Designing a minibinder against a mimivirus ribonuclease H

The target is a probable ribonuclease H from Acanthamoeba polyphaga mimivirus: MLSLIVLLEKETLRFSQMVLAWGNGRVGASGGIGIHFPNGELQDISLEFDKGCCTNQRTELYAILYAIQYIDDNFDLNKCKVMIKTDSTYSVNSITKWAEGHSRNDWCKRTGEPIANREFIQEIYEYYQNFNIDFEWVEAHTGQTDSESIANAQADFLANSAAKRAARDKKICRPSSSGSKRNSREFYCEKSSKQVYNTPYRSKSRASINGFPIDDDFEIELVKRRSDN

The starting design is a 69-residue minibinder: MSAAERRAEVRAKRFLLSELKDVLAAEYRRQKPAIEATFPDPEVADAIIAELKRQLQARALEFQRRILP

Folding the sequences together gives this model.
Amino acid sequence: MLSLIVLLEKETLRFSQMVLAWGNGRVGASGGIGIHFPNGELQDISLEFDKGCCTNQRTELYAILYAIQYIDDNFDLNKCKVMIKTDSTYSVNSITKWAEGHSRNDWCKRTGEPIANREFIQEIYEYYQNFNIDFEWVEAHTGQTDSESIANAQADFLANSAAKRAARDKKICRPSSSGSKRNSREFYCEKSSKQVYNTPYRSKSRASINGFPIDDDFEIELVKRRSDN
Amino acid sequence: MSAAERRAEVRAKRFLLSELKDVLAAEYRRQKPAIEATFPDPEVADAIIAELKRQLQARALEFQRRILP
């Protein structure tokens, strides 16, 4: 057993995921998510934001959660290191600095109100506590040619492409042909707000342990973690 | 213990548990064909294989309970 621990620690560094999540909330409730894997471990993600109020903060947090769940569906998080690189200071601080205190206070502010974006922060923090997931802030829009700046630009491109698709979809459904003012039906921020649409990004119906083919005869089943406590 | 130290401890325990799962799965894959070769009667081989699965599963759950209560 002890010799296996040493060998396995050396192998836990097999996966290094760099997630450059660049999303923003925009006036007009259009948003996009871009997730880039510089080493090609998974396909890049370009996804329209559809989880309630489209703000920079919500979009950035959702991109992080989506990326972690996407990795979890394809890899054993217990055996890889995930590095999330983001230009969102809010997201990094929310998880690495503030979430511990909020978790001890039932995810409420000192004033007793629930924290903003609780549904995303709480779930990301649970992953952060249980798995080898780290965050690194990166500067946005540097224009530089180093590999990190190129990776950030790719994530940015994916997010902008998705945001543009979301804007076109709204326009197709409700074109303003009057030519005067914008359609007053557009809202800057709609409270989605307390409904938790945890779409099943965590579909666990697949019989897969480490992203490798599964022995169809036998799989070790463990008790799920106590996420309800 | 600091928050970072608690996270590191949980991560190490989850890693060990994941490695134990792989070791037990590999042990099953090694023993199943040996049992089938040793016991040509399928009813006998299947009963022994079922007991093997039960014992491996129980071992994993006991380890999980001890390190991640």

The site on the target includes a largely polar patch from Y128 to D134 and a loop where acidic D217 and E221 lie among hydrophobic F218, I220 and L222. All structures and outcomes here are predicted rather than measured. Each step edits the baseline, the best design so far.

What does A to D at position 3 do? It probably underperforms in silico and is dropped. The position lies early in the binder's first helix, but neither design docks reliably, so contacts offer no explanation.

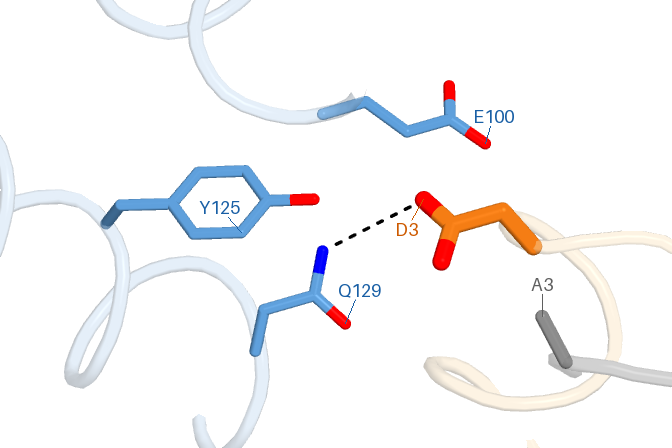
A to D at position 3, with the old side chain gray, the new one orange, and target E100, Y125 and Q129 blue. These views use one predicted model apiece and draw its polar contacts as dashes; the text goes by what most predictions agree on, which may be fewer bonds.

How about R to T at position 11? It is predicted to diminish binding, so this first-helix arginine stays. With the binder's placement still uncertain, the cause is unclear.

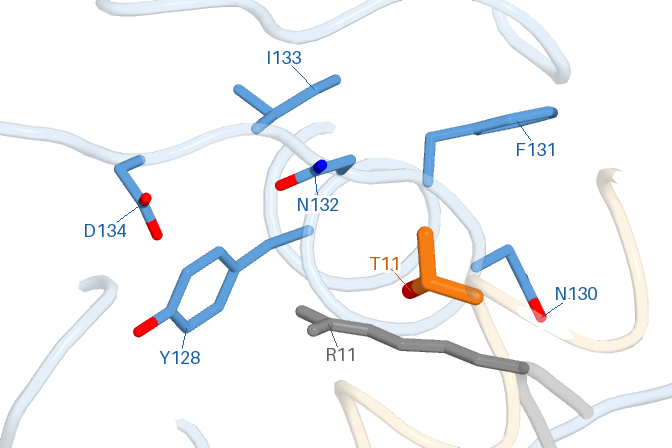
R to T at position 11, with target Y128, N130, F131 and D134.

What follows from combining V to R at position 10, K to M at 21 and A to Y at 25? The modelled interface improves greatly, and all three edits enter the baseline. The first helix now has a defined seat: its R10 hydrogen-bonds to target N130, while its M21 rests against target F212, P213, I220 and L222. Binder Y25 lies along the same loop, hydrogen-bonding to the backbone of P213 and I220. Methionine and tyrosine plausibly suit this hydrophobic surface, but no single edit can be credited.

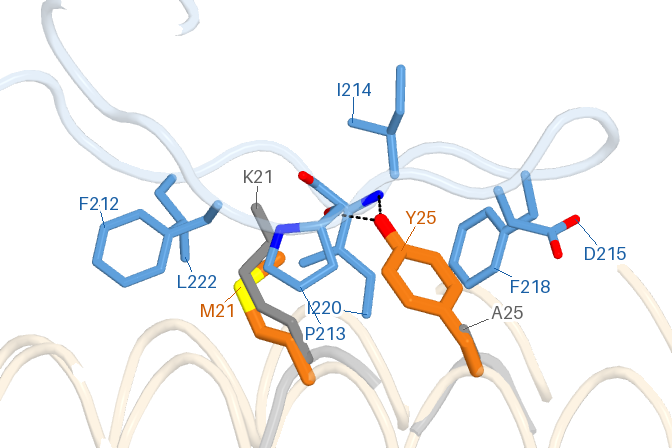
A to Y at position 25 and K to M at 21, with target F212, F218, I220 and L222 and the old binder overlaid on the new pose.

And R to I at position 14? It underperforms badly in silico and is discarded. The first-helix arginine hydrogen-bonds to target N78 and the N210 backbone, and touches N130, F131 and F212. With isoleucine, no reliable docking remains, suggesting that this spot needs a polar side chain.

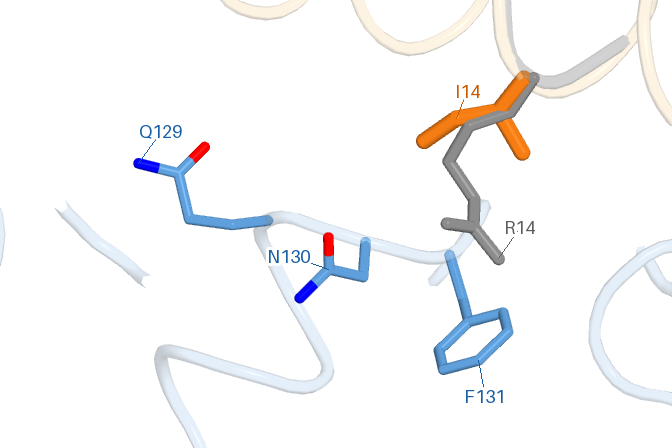
R to I at position 14, with target Q129, N130 and F131 and the old binder overlaid on the new pose.

What happens with A to V at position 12, M to S at 21 and L to W at 68? The modelled interface deteriorates slightly, leaving the baseline unchanged. Binder V12 gains contact with target L4, and W68, in the binder's tail, engages target R225. However, serine keeps only I220 of methionine's target partners. Lost hydrophobic cover may outweigh the gains, though the edits are not separated.

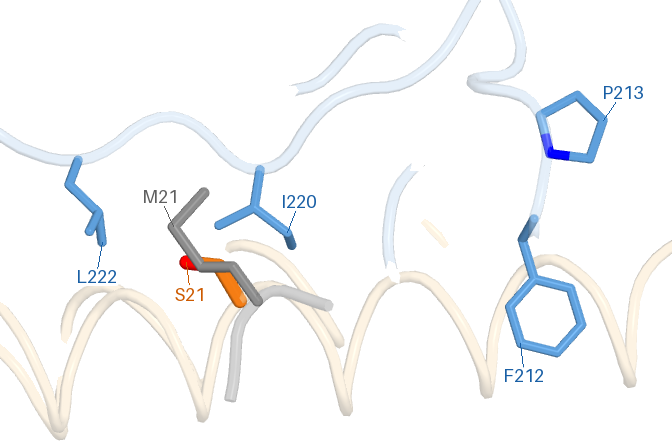
M to S at position 21, with target F212, P213, I220 and L222.

How does R to N at position 14 fare? It outperforms the baseline in silico and is kept. Asparagine trades arginine's scattered contacts for hydrogen bonds to the side chain and backbone of target N130, where a short amide may fit more neatly. Elsewhere, the binder leaves target F212, and its L17 meets target L222.

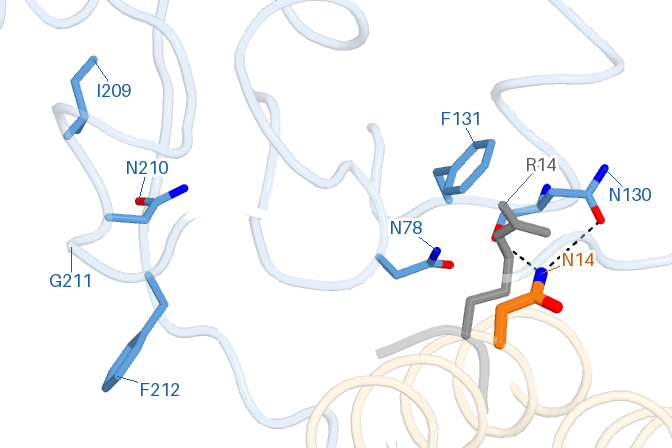
R to N at position 14, with target N78, N130, N210 and F212.

What about N to H at position 14? Predicted binding is about the same, so asparagine stays. Histidine leans on target N130 without the hydrogen bonds, and a new salt bridge from binder R10 to target E126 may compensate.

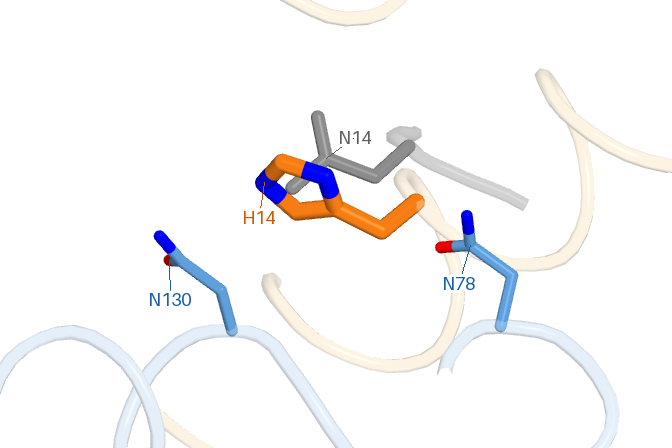
N to H at position 14, with target N78 and N130.

What comes of Q to K at position 57, in the second helix? The modelled interface deteriorates, and glutamine is retained. Glutamine hydrogen-bonds to the backbone of target E221, whereas lysine only grazes I220 and E221. A positive charge near this acidic loop apparently cannot replace a well-placed amide.

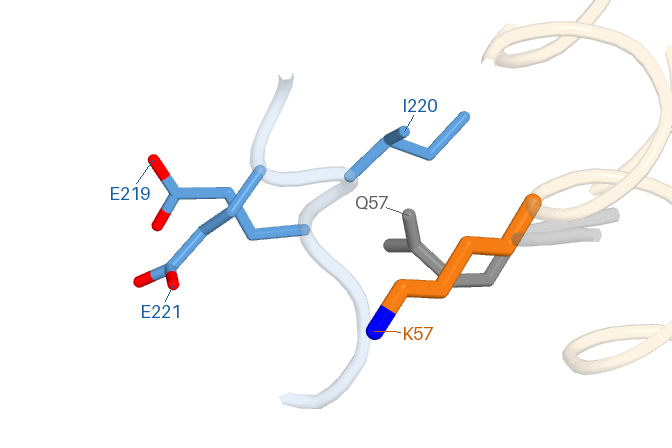
Q to K at position 57, with target E219, I220 and E221.

And F to L at position 63? It is predicted to boost binding slightly and joins the baseline. Neither side chain on the second helix makes lasting contact with the target, and binder F15 and E19 lose touch with target K79, so contacts do not explain the gain.

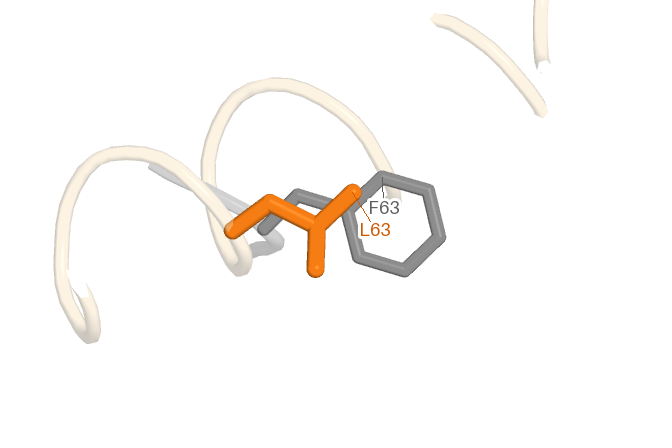
F to L at position 63, with no target residue near enough to draw.

What does Y to R at position 25 do? The design performs about equally in silico, and tyrosine stays. Tyrosine covers target F218, E219 and I220, while arginine keeps touching I220 and hydrogen-bonds to target S203 and the K204 backbone. New polar contacts may offset the lost aromatic packing.

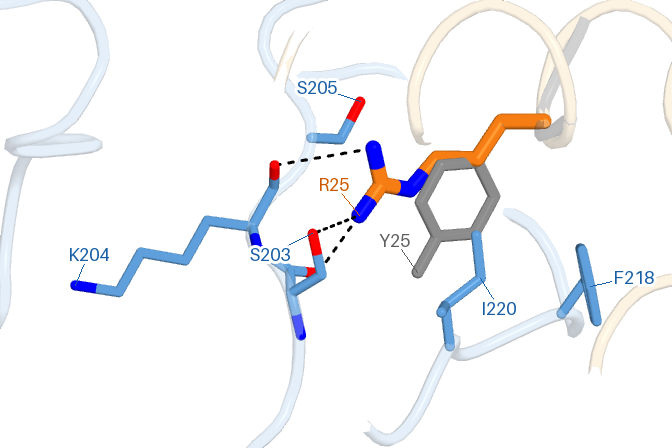
Y to R at position 25, with target S203, K204, F218 and I220 and the old binder overlaid on the new pose.

How about F to L at position 15? The modelled interface holds roughly level, and the edit is not adopted. This first-helix position swaps contact with target K10 for K79, perhaps because either lysine's hydrocarbon stem serves similarly.

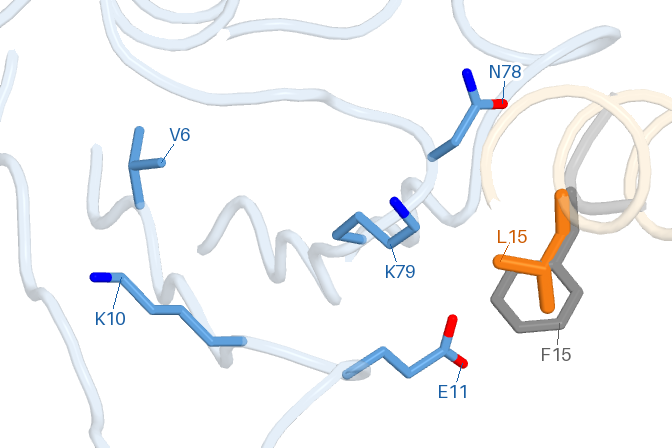
F to L at position 15, with target K10, N78 and K79.

What follows from combining S to Y at position 18, Y to R at 25 and K to I at 53? The set is predicted to diminish binding sharply and is rejected. Binder Y18 touches target N78 and L222 but lacks serine's hydrogen bond to D76, and binder R25 loses tyrosine's hold on target F218. On the second helix, I53 still meets target F218 but forfeits lysine's salt bridge and hydrogen bond to D217. Since the position 25 edit is neutral alone, the other edits or their combination are the likely cause.

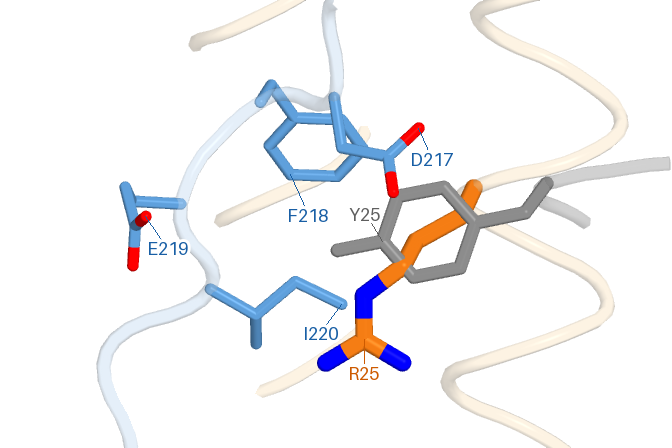
Y to R at position 25, with target D217, F218, E219 and I220.

How does L to M at position 17 fare? It underperforms in silico, so the first helix keeps its leucine. Both side chains touch target L222. The cost may be indirect, as binder R11 loses its salt bridge to target D134 and binder R10 nears the like-charged target R225.

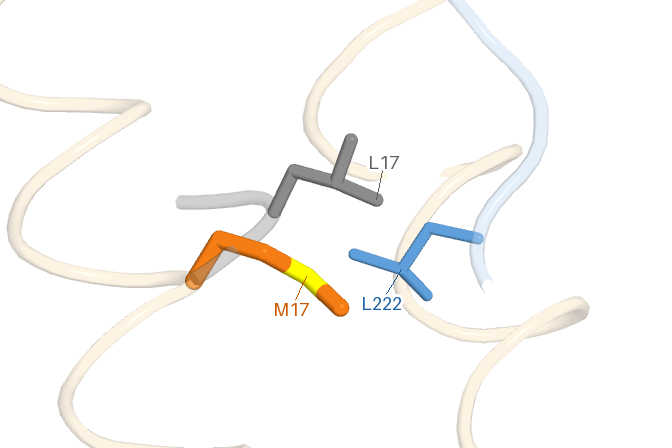
L to M at position 17, with target L222.

What about R to S at position 11? The modelled interface deteriorates severely, and arginine stays. Arginine hydrogen-bonds to the backbone of target Y128, F131 and I133 and pairs with D134, while serine reaches only N132. Binder R7 takes over some of those partners, apparently not enough. As threonine also underperforms here, length and positive charge probably matter.

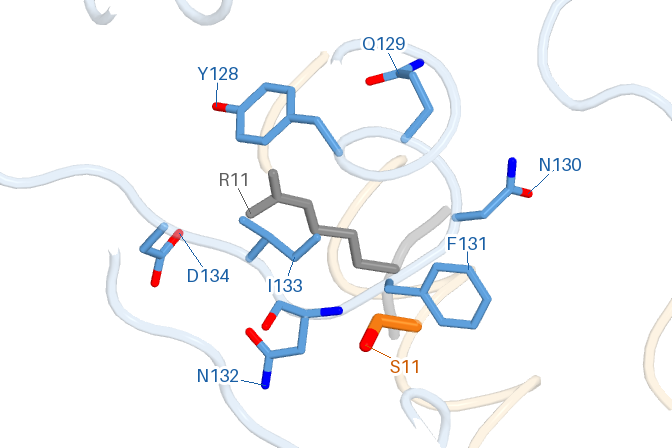
R to S at position 11, with target Y128, F131, N132, I133 and D134.

The best design carries R10, N14, M21, Y25 and L63, and far outperforms the start in silico, with moderate confidence in its predicted interface: MSAAERRAERRAKNFLLSELMDVLYAEYRRQKPAIEATFPDPEVADAIIAELKRQLQARALELQRRILP

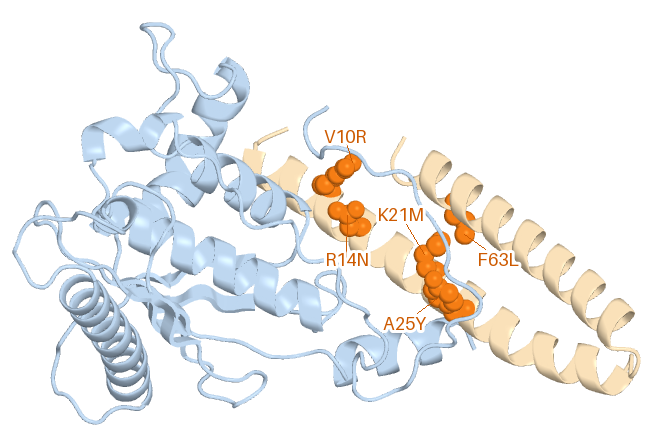
The whole final complex, with the target pale blue, the binder pale orange and side chains that differ from the start as orange spheres.

At the target's polar patch, the predictions favor arginine at binder position 11, reaching the backbone and D134, and asparagine or histidine at 14, beside target N130. Along the target's loop, they favor leucine at binder position 17, glutamine at 57 and, less certainly, methionine at 21. Position 25 accepts tyrosine or arginine, and 15 phenylalanine or leucine. Binder R10, S18 and K53 appear useful for polar contacts with target N130, D76 and D217, though each is tested only in combination. The predictions argue against short side chains at 11, isoleucine at 14, methionine at 17 and lysine at 57.